A nanobody against a bacterial hexapeptide transferase

The surface covered by this nanobody lay mostly on loops in the C-terminal half of its target, a bacterial transferase hexapeptide family protein from Bacteroidales. It mixed prolines and other nonpolar residues with charged side chains and exposed backbone. All structures and outcomes below came from a computational model, so they are plausible predictions that no experiment has checked.

Target sequence: MGTVYEQRVRKRGCIHFLVGLFVRIPPFLKFSYSRLIARAKGATIDRSATFPIAVAKKFNRCVTIDSNVSIGHDVDFTSMLCPMHIGHHAIIGNNVSFILSTHDIDSSEWTHIQPGKGLEIEPYVWICPNSIILPNVQRIGYGAVIGAGSVVTKDIPPMTVVGGNPAKRIRDRKTVHSDICVESLLAGDLLTYIKTYMTK

Starting nanobody: QVQLAETGGGLVQPGGARTLSCAASESGINIIAMGWYRQAPGKPRELVAEINKYGTKYYGDSLKGRFTISRDNAANTVNLQMNNLAPEDTALYYCNAIIREKGEAERYWGQGTQVTVSS

Folding the sequences together gives this model.
């Protein structure tokens, strides 16, 4: 009785559990340090969020990251002066670029522009690697999937799969399985792993 | 089983207006978004409009600002106001809801209501 993750962990024998424990210690320490850095930068970070140290150094007080969020390597945030919220269980792939402001190319001084009021990434969104999110995007809807290498130019409806440049609807997503343990994808789940094994 | 009850279809003259309404059959369900899709004969089903639980509205590309989606009081009913209807808007209009139950979110569909625009 439990999630797929919980069932898998609880079925382990003692040796398998200990191997899993040892494997999880280095990533737990690295992600714990990443979260400390992000909080020192002023961001609001759930303890189950996982992201690289180099990404954490780019955060500021505009950033809120909910539970079970995973952010990959080389994710970039241009001019992160606007509110940014990443909803629970969102997965942001490697080399995703968030371009959160732009310039008025017709102005004499190349005037800096922030056209939106921030970016809301709703829960269970998956942004595949090498995607670019443009400044006019204010919301990526619940359970949306952005295909690899896409350029997103406008808000994305819930449970919609998009792709291309500019990104267009490919199809509707049929199902979101909401009990996925995202923090386990990069073995960042040490505490959850221990708690799950010990409570059954 | 959640069921979606559509009303408001029928025959409309070009330039006319019509409101579609859709109600979910059960209270207390976790509706993430509700909206309307349509399918004309020989064409794929396309998004018309969708509104999430926070009030964010999404419209299909081909509507030219003629349609407005809203949610009524109690949150389980969605309305589609269609103005300046044209023959190309003739289609079977399906209510759709994204509902989260027991760890899964899935799309549910109504049976459809026909809107026919003819002179």
């Amino acid at each position: 009785m439990g999630t797929v993750y919980e069932q898998r962990v609880r079925k382990r024998g003692c040796i398998h559990f200990l191997v899993g424990l040892f494997v999880r210690i280095p990533p737990f320490l690295k992600f714990s340090y990443s979260r400390l850095i992000a909080r020192a930068k002023g961001a609001t970070i759930d303890r189950s969020a996982t992201f690289p140290i180099a990404v954490a150094k780019k955060f500021n007080r505009c950033v809120t990251i909910d539970s079970n969020v995973s952010i990959g390597h080389d994710v970039d945030f241009t001019s992160m002066l606007c509110p940014m919220h990443i909803g629970h269980h969102a997965i942001i792939g490697n080399n995703v670029s968030f371009i959160l402001s732009t310039h008025d190319i017709d102005s004499s001084e190349w005037t800096h522009i922030q056209p939106g009021k921030g970016l809301e990434i709703e829960p269970y969104v998956w942004i595949c690697p090498n995607s670019i999110i443009l400044p006019n995007v204010q919301r990526i809807g619940y359970g949306a999937v952005i295909g690899a290498g896409s350029v997103v130019t406008k808000d994305i409806p819930p449970m919609t799969v998009v792709g291309g440049n500019p990104a267009k609807r490919i199809r509707d997503r049929k199902t979101v399985h909401s009990d996925i343990c995202v923090e386990s994808l990069l073995a960042g789940d040490l505490l959850t792993y221990i708690k799950t094994y010990m409570t059954k | 089983q959640v069921q979606l009850a559509e009303t408001g279809g029928g025959l409309v003259q070009p330039g006319g207006a019509r409101t579609l309404s859709c109600a979910a059959s059960e209270s207390g369900i976790n509706i993430i978004a509700m909206g309307w899709y349509r399918q004309a004969p020989g064409k794929p089903r396309e998004l018309v409009a969708e509104i999430n639980k926070y009030g964010t509205k999404y419209y299909g590309d081909s509507l030219k600002g003629r349609f407005t989606i809203s949610r009524d009081n109690a949150a389980n009913t969605v309305n589609l106001q269609m103005n300046n209807l044209a023959p190309e808007d003739t289609a079977l209009y399906y209510c759709n809801a994204i509902i989260r139950e027991k760890g899964e979110a899935e799309r549910y569909w109504g049976q459809g209501t026909q809107v026919t625009v003819s002179s």

Residues are numbered sequentially along each chain, without an antibody numbering scheme. Mutated residues always belong to the binder, and the partners they touch belong to the target. Each candidate was made from the best design so far and compared with it, and its mutations were kept only if it ranked better.

The first candidate had leucine in place of Glu50, a CDR2 residue that grazed Pro157 and Pro158, and phenylalanine in place of Arg107 in CDR3. The arginine had formed a salt bridge with Asp172 and hydrogen bonds to the backbone of Pro158 and Met159. The candidate ranked far worse, with no reliable binding mode. Phenylalanine can make none of those polar bonds, which may have mattered, although the leucine could also have contributed.

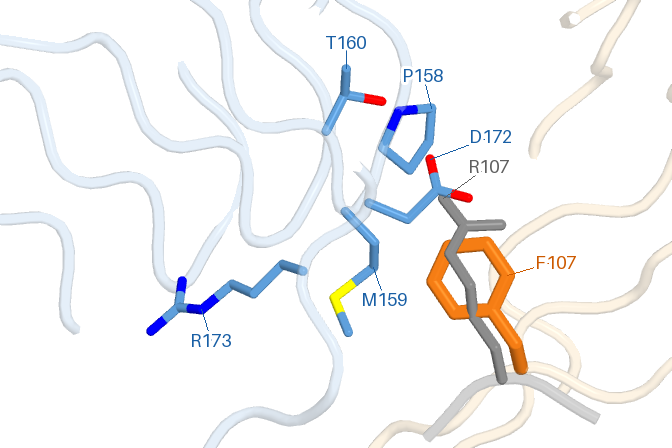
Phenylalanine in place of Arg107 near the target's Pro158, Met159 and Asp172, with the old side chain gray, the new one orange and target residues blue. These views use one predicted model apiece and draw its polar contacts as dashes; only those that persist from model to model count as bonds in the text.

Aspartate in place of Thr56, in CDR2, was combined with tyrosine in place of Ala105 and leucine in place of Glu106, both in CDR3. Thr56 had hydrogen-bonded to Arg139, and Glu106 had rested on Thr175. Ala105 had lain against Tyr142 while pairing its backbone with that of Val176. The set was predicted to impair binding severely. The model could not place the binder with confidence, leaving the cause unresolved.

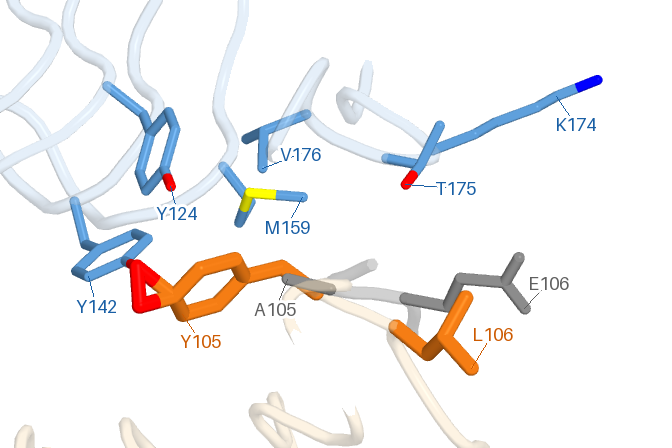
Tyrosine in place of Ala105 and leucine in place of Glu106, near the target's Tyr142, Thr175 and Val176.

Tyrosine in place of Ala105, beside Tyr142, was next paired with methionine in place of the lightly engaged Glu50. This candidate underperformed in silico. Met50 only brushed Pro158, while Tyr105 kept the backbone pairing, hydrogen-bonded to Tyr142 and touched Val176 and Ser178. The binder's Arg107 lost its salt bridge, so the added contacts may have come at a cost further along the loop.

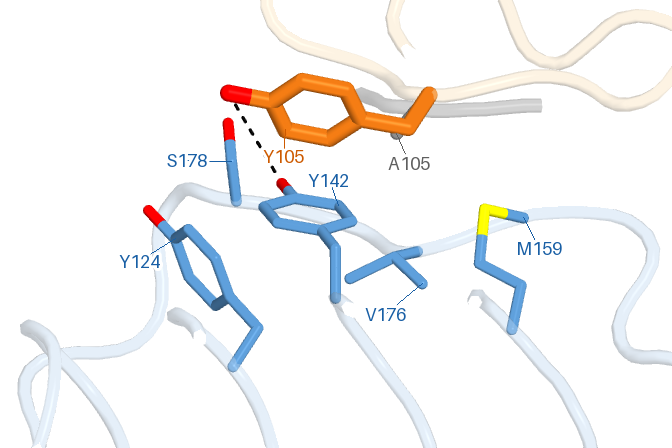
Tyrosine in place of Ala105, with the target's Tyr142, Val176 and Ser178.

Another candidate carried arginine in place of Tyr54, a CDR2 residue just reaching Glu122 and Arg139, and methionine in place of Ile98, which packed from CDR3 onto Pro158 and Met159. It ranked worse. The binder adopted a different pose, with Arg54 forming a salt bridge to Asp66 and Met98 lying on His88. The shift suggested that the pair suited the original site less well.

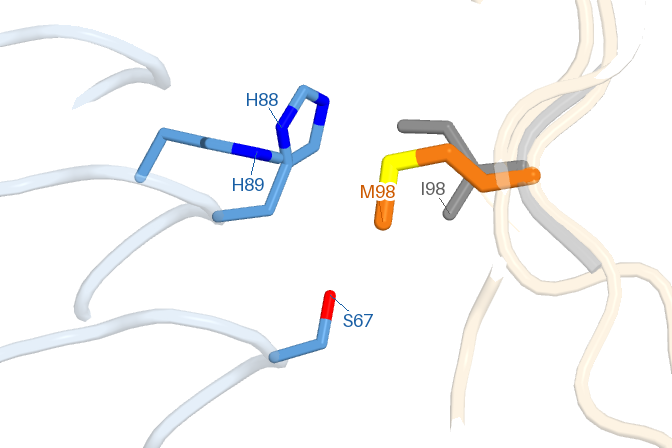
Methionine in place of Ile98 near the target's Ser67, His88 and His89, with the old binder laid onto the new pose.

Tyr58 of CDR2 lay across Ile156, Pro157 and Pro158. Glutamate in place of this tyrosine was tested with alanine in place of Glu106, the neighbor of Thr175. The pair was predicted to be strongly deleterious, and no credible complex emerged. Exchanging an aromatic ring for a charge on a nonpolar patch was a plausible cause, though it was not tested alone.

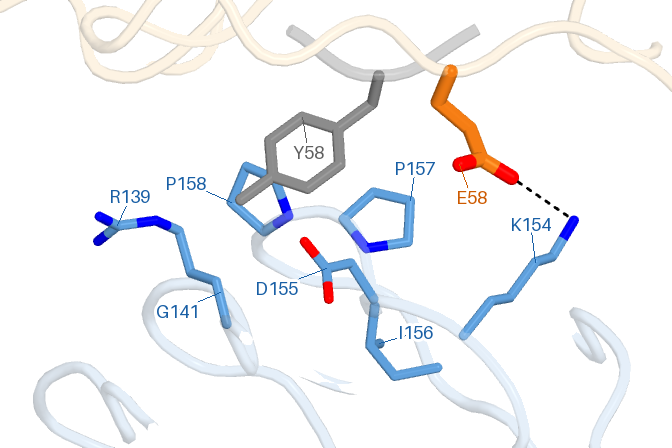
Glutamate in place of Tyr58, beside the target's Ile156, Pro157 and Pro158.

Tryptophan in place of Tyr58, over the same prolines, came with leucine in place of Asn52, a CDR2 residue hydrogen-bonded to Glu122. The candidate ranked far worse and had no dependable pose. Leucine would put a nonpolar group beside a carboxylate, a possible penalty, but this result could not separate the two mutations.

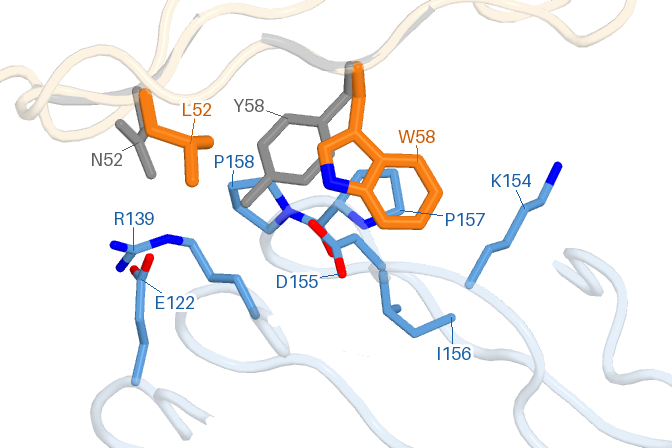
Tryptophan in place of Tyr58 and leucine in place of Asn52, laid onto the earlier pose near the target's Glu122, Ile156 and Pro157.

Lysine in place of Thr56 and phenylalanine in place of Arg100, in CDR3, changed residues that had hydrogen-bonded to Arg139 and Ser178, respectively. Together they were predicted to impair binding. Phe100 rested on Ser178, Lys56 found no stable partner, and the binder's framework residue Tyr37 lost hold of Asp172. The lysine may have been repelled by the similarly charged Arg139.

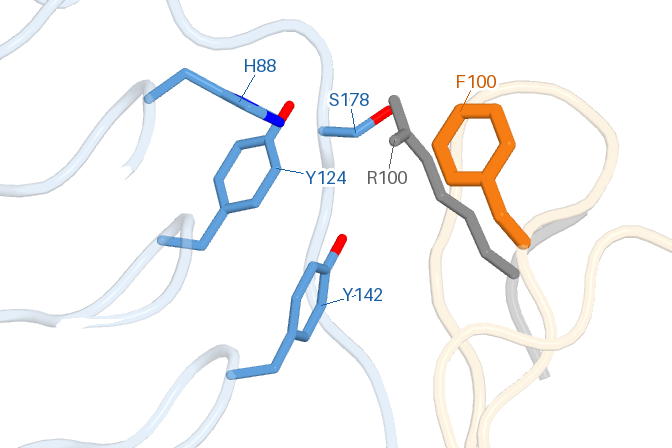
Phenylalanine in place of Arg100, near the target's Tyr124, Tyr142 and Ser178.

Arginine in place of Tyr54, at the fringe of Glu122 and Arg139, returned with phenylalanine in place of Ile98 and histidine in place of Ala105. The latter two positions had packed on the Pro158–Met159 pair and on Tyr142. This candidate underperformed badly in silico, and its pose was uncertain. Two added rings may have crowded CDR3, although the arginine remained a suspect too.

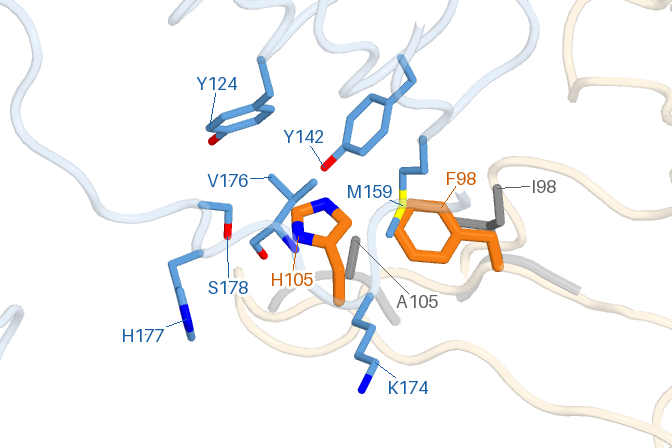
Histidine in place of Ala105 and phenylalanine in place of Ile98, laid onto the earlier pose near the target's Tyr142, Met159 and Val176.

Ala33 of CDR1 scarcely reached Pro158, and Glu104 of CDR3 lay against His177 and hydrogen-bonded to it. With isoleucine in place of Ala33 and aspartate in place of Glu104, the design ranked far worse. No trustworthy arrangement was found. Isoleucine might have been too bulky beside the proline, but there were no contacts from which to judge either mutation.

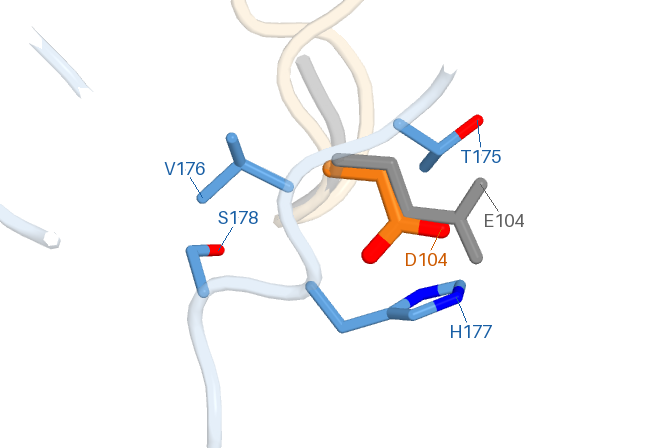
Aspartate in place of Glu104, beside the target's Thr175 to Ser178.

Tyrosine in place of Glu50, at the edge of the prolines, was then joined to tyrosine in place of Ala105, the partner of Tyr142 and Val176. The combination was predicted to be deleterious. Tyr50 packed on Pro158, and Tyr105 spread over Tyr124, Tyr142, Met159, Val176 and Ser178. However, the binder's Gly103 lost its backbone pairing with Ser178, suggesting that the bulk disturbed the lie of CDR3.

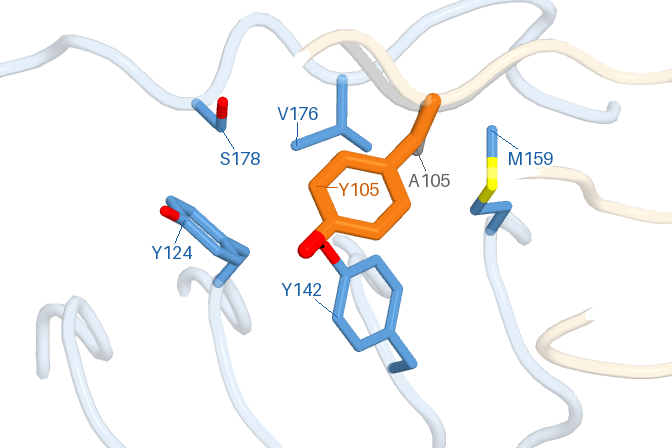
Tyrosine in place of Ala105, among the target's Tyr124, Tyr142, Met159, Val176 and Ser178.

Serine in place of Ala33, which skimmed Pro158, accompanied tryptophan in place of Tyr58, which covered Ile156 and both prolines. The candidate outperformed the starting design in silico and became the best design so far. Ser33 still made little contact. Trp58 kept the old packing, extended it to Arg139, Gly141 and Asp155, and hydrogen-bonded to the backbone of Ile156. The binder's Leu47 and Glu50 also settled onto the prolines, while its Tyr37 left Asp172. The broad indole ring was the likelier source of the gain, which cast suspicion on Leu52 in the earlier tryptophan candidate.

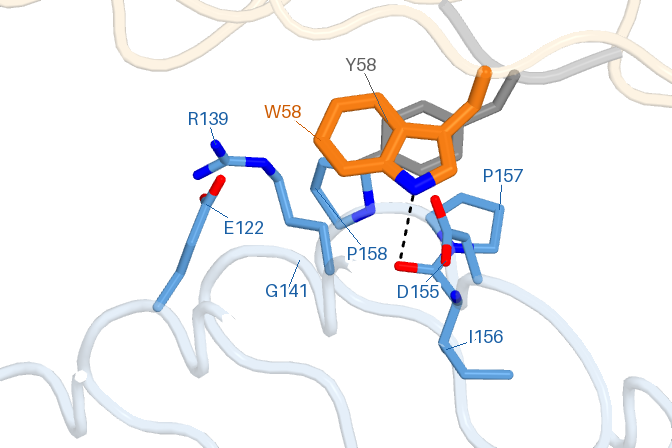
Tryptophan in place of Tyr58, with the target's Arg139, Gly141 and Asp155 to Pro158.

With Ser33 and Trp58 retained, a candidate took serine in place of Thr56, alanine in place of Ile98 and tyrosine in place of Arg100. The old residues had contacted Arg139, the Pro158–Met159 pair and Ser178, respectively. These mutations were predicted to impair binding greatly, and the model settled on no convincing pose. Alanine may have left too little side chain to cover the nonpolar patch.

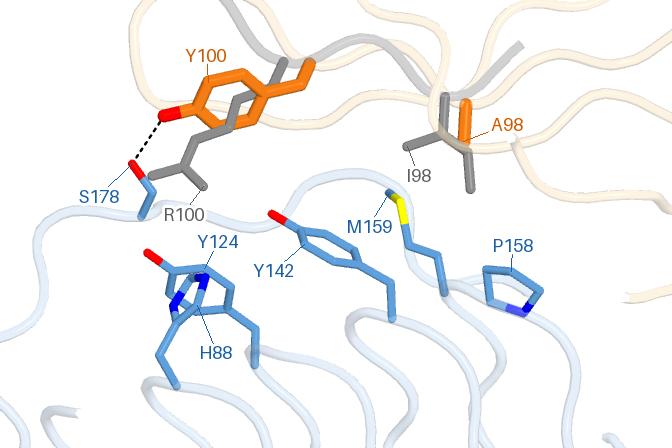
Tyrosine in place of Arg100 and alanine in place of Ile98, near the target's Pro158, Met159 and Ser178.

The same three contacts were altered by asparagine in place of Thr56, leucine in place of Ile98 and, again, tyrosine in place of Arg100. This version also ranked far worse and lacked a reliable pose. Leucine preserved the size of isoleucine, so lost bulk could not explain both results. The shared Tyr100, or a need for isoleucine's particular shape, might have done so.

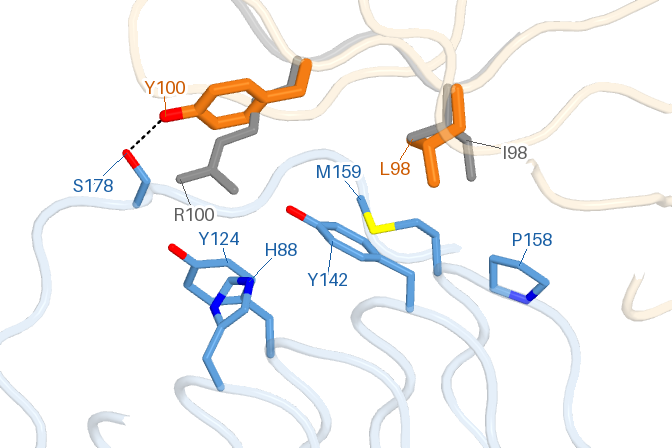
Tyrosine in place of Arg100 and leucine in place of Ile98, near the target's Pro158, Met159 and Ser178.

Leucine in place of Ser33 and valine in place of Glu50 changed two neighbors of Pro158, the first barely in reach and the second packed against it. The predicted effect was strongly deleterious. Both new side chains touched the proline, but the binder's Ile98 lost it, and the hydrogen bonds from Trp58 to Ile156 and from Asn52 to Glu122 disappeared. Crowding around the proline probably displaced established contacts.

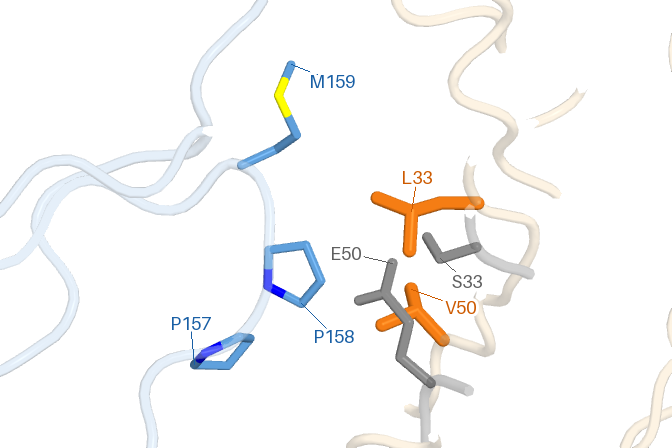
Valine in place of Glu50 and leucine in place of Ser33, by the target's Pro157, Pro158 and Met159.

Phenylalanine in place of Trp58, the ring spanning Arg139 to the prolines, was tried with threonine in place of Gly103, whose CDR3 backbone bonded to Ser178. The pair was predicted to be neutral and was not kept. Phe58 preserved most of the packing but lost Asp155 and the hydrogen bond to Ile156. Thr103 maintained the backbone bonds and reached Asp179. Either the changes offset each other, or aromatic packing mattered more than the indole's hydrogen bond.

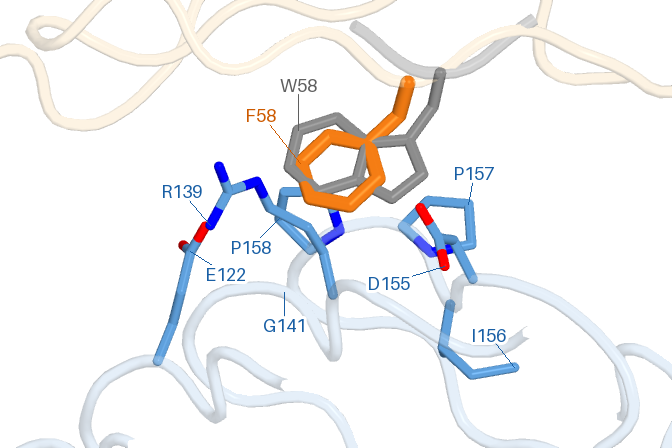
Phenylalanine in place of Trp58, with the target's Arg139, Gly141 and Ile156 to Pro158.

Glycine in place of Glu104 and phenylalanine in place of Glu106 removed side chains that both packed on Thr175 and that hydrogen-bonded to His177 and Thr175, respectively. The design ranked worse. Gly104 offered only a backbone hydrogen bond to Ser178, and Phe106 touched Thr175 without bonding to it. Lost cover over His177, a more flexible loop or the missing bond to Thr175 could each have contributed.

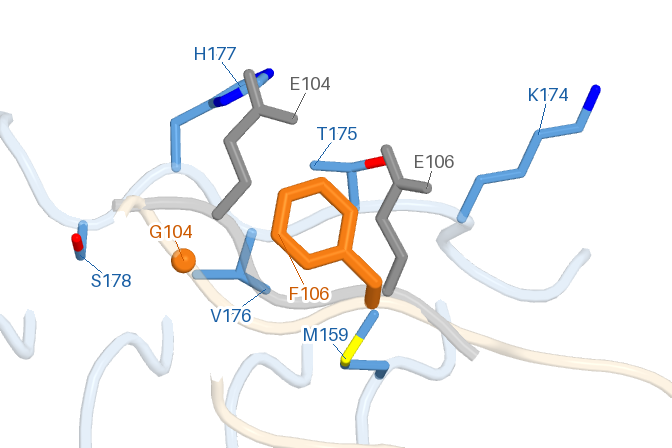
Glycine in place of Glu104 and phenylalanine in place of Glu106, along the target's Lys174 to Ser178.

Aspartate in place of Asn52, tyrosine in place of Thr56 and glutamine in place of Glu104 changed the hydrogen-bonding partners of Glu122, Arg139 and His177, respectively. They were predicted to improve binding, and all three were carried forward. Asp52 formed a salt bridge with Arg139, despite lying near the like charge of Glu122. Tyr56 packed on Arg139 and Asp155 and hydrogen-bonded to the latter, while Gln104 lay on Thr175 and His177 without a hydrogen bond. The new CDR2 contacts offered a likely explanation, though no mutation could be credited alone.

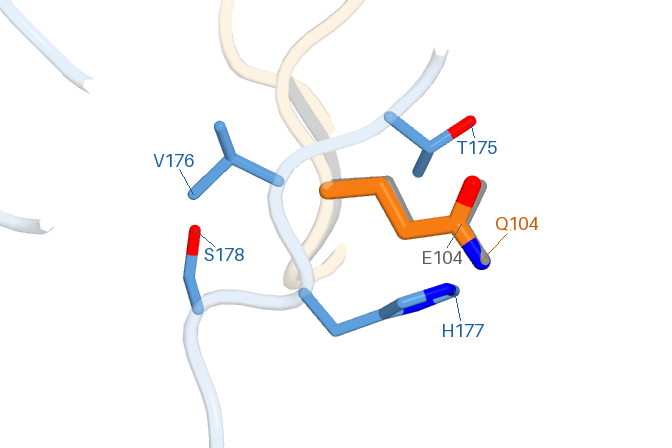
Glutamine in place of Glu104, beside the target's Thr175 and His177.

Glycine in place of Tyr56 then removed the ring from Arg139 and Asp155, and isoleucine in place of Gln104 changed the residue lying on Thr175 and His177. This candidate ranked better and became the best design so far. Gly56 hardly touched the target, and the binder's Asp52 lost its salt bridge. Its Tyr54, however, now packed on Glu122 and Pro123 and made a backbone hydrogen bond to Arg139, while Ile104 packed on His177. Glycine may have let CDR2 settle closer, and isoleucine may have provided a firmer nonpolar contact.

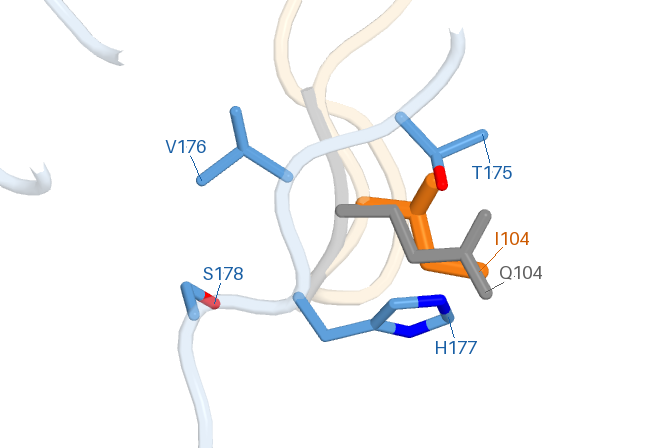
Isoleucine in place of Gln104, beside the target's Thr175 to Ser178.

That candidate was the best overall and ranked far better than the start, with a confidently predicted interface. It differed from the starting nanobody by Ser33, Asp52, Gly56, Trp58 and Ile104.

Final nanobody: QVQLAETGGGLVQPGGARTLSCAASESGINIISMGWYRQAPGKPRELVAEIDKYGGKWYGDSLKGRFTISRDNAANTVNLQMNNLAPEDTALYYCNAIIREKGIAERYWGQGTQVTVSS

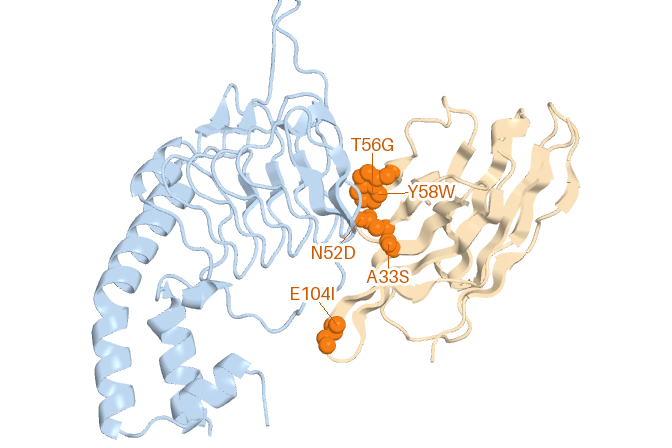
The final complex, with the target pale blue, the binder pale orange and side chains that differ from the start shown as orange spheres.

The predictions favored a binder that covered the target's Ile156 to Met159 with an aromatic ring at position 58, tryptophan or possibly phenylalanine, supported by Leu47, Glu50 and Ile98. In CDR2 they favored a polar residue at 52 and glycine at 56, with Tyr54 lying against the target's Glu122 and Pro123. In CDR3 they favored backbone pairing from positions 103 and 105 to the target's Ser178 and Val176, a small alanine at 105, and a side chain such as isoleucine at 104 to cover His177. The binder's Arg100, Glu106 and Arg107 were best left in place, and its Asp61 retained a salt bridge with the target's Lys154.

Combinations to avoid included those with bulky residues at 33 or 105, nonpolar residues at 50 or 52, a charge at 56 or 58, rings at 100, or any replacement tried for Ile98. Because mutations always came in groups, these preferences remain inferences. Extra contacts were predicted to help mainly when they left the packing on the prolines and the backbone pairing of CDR3 intact.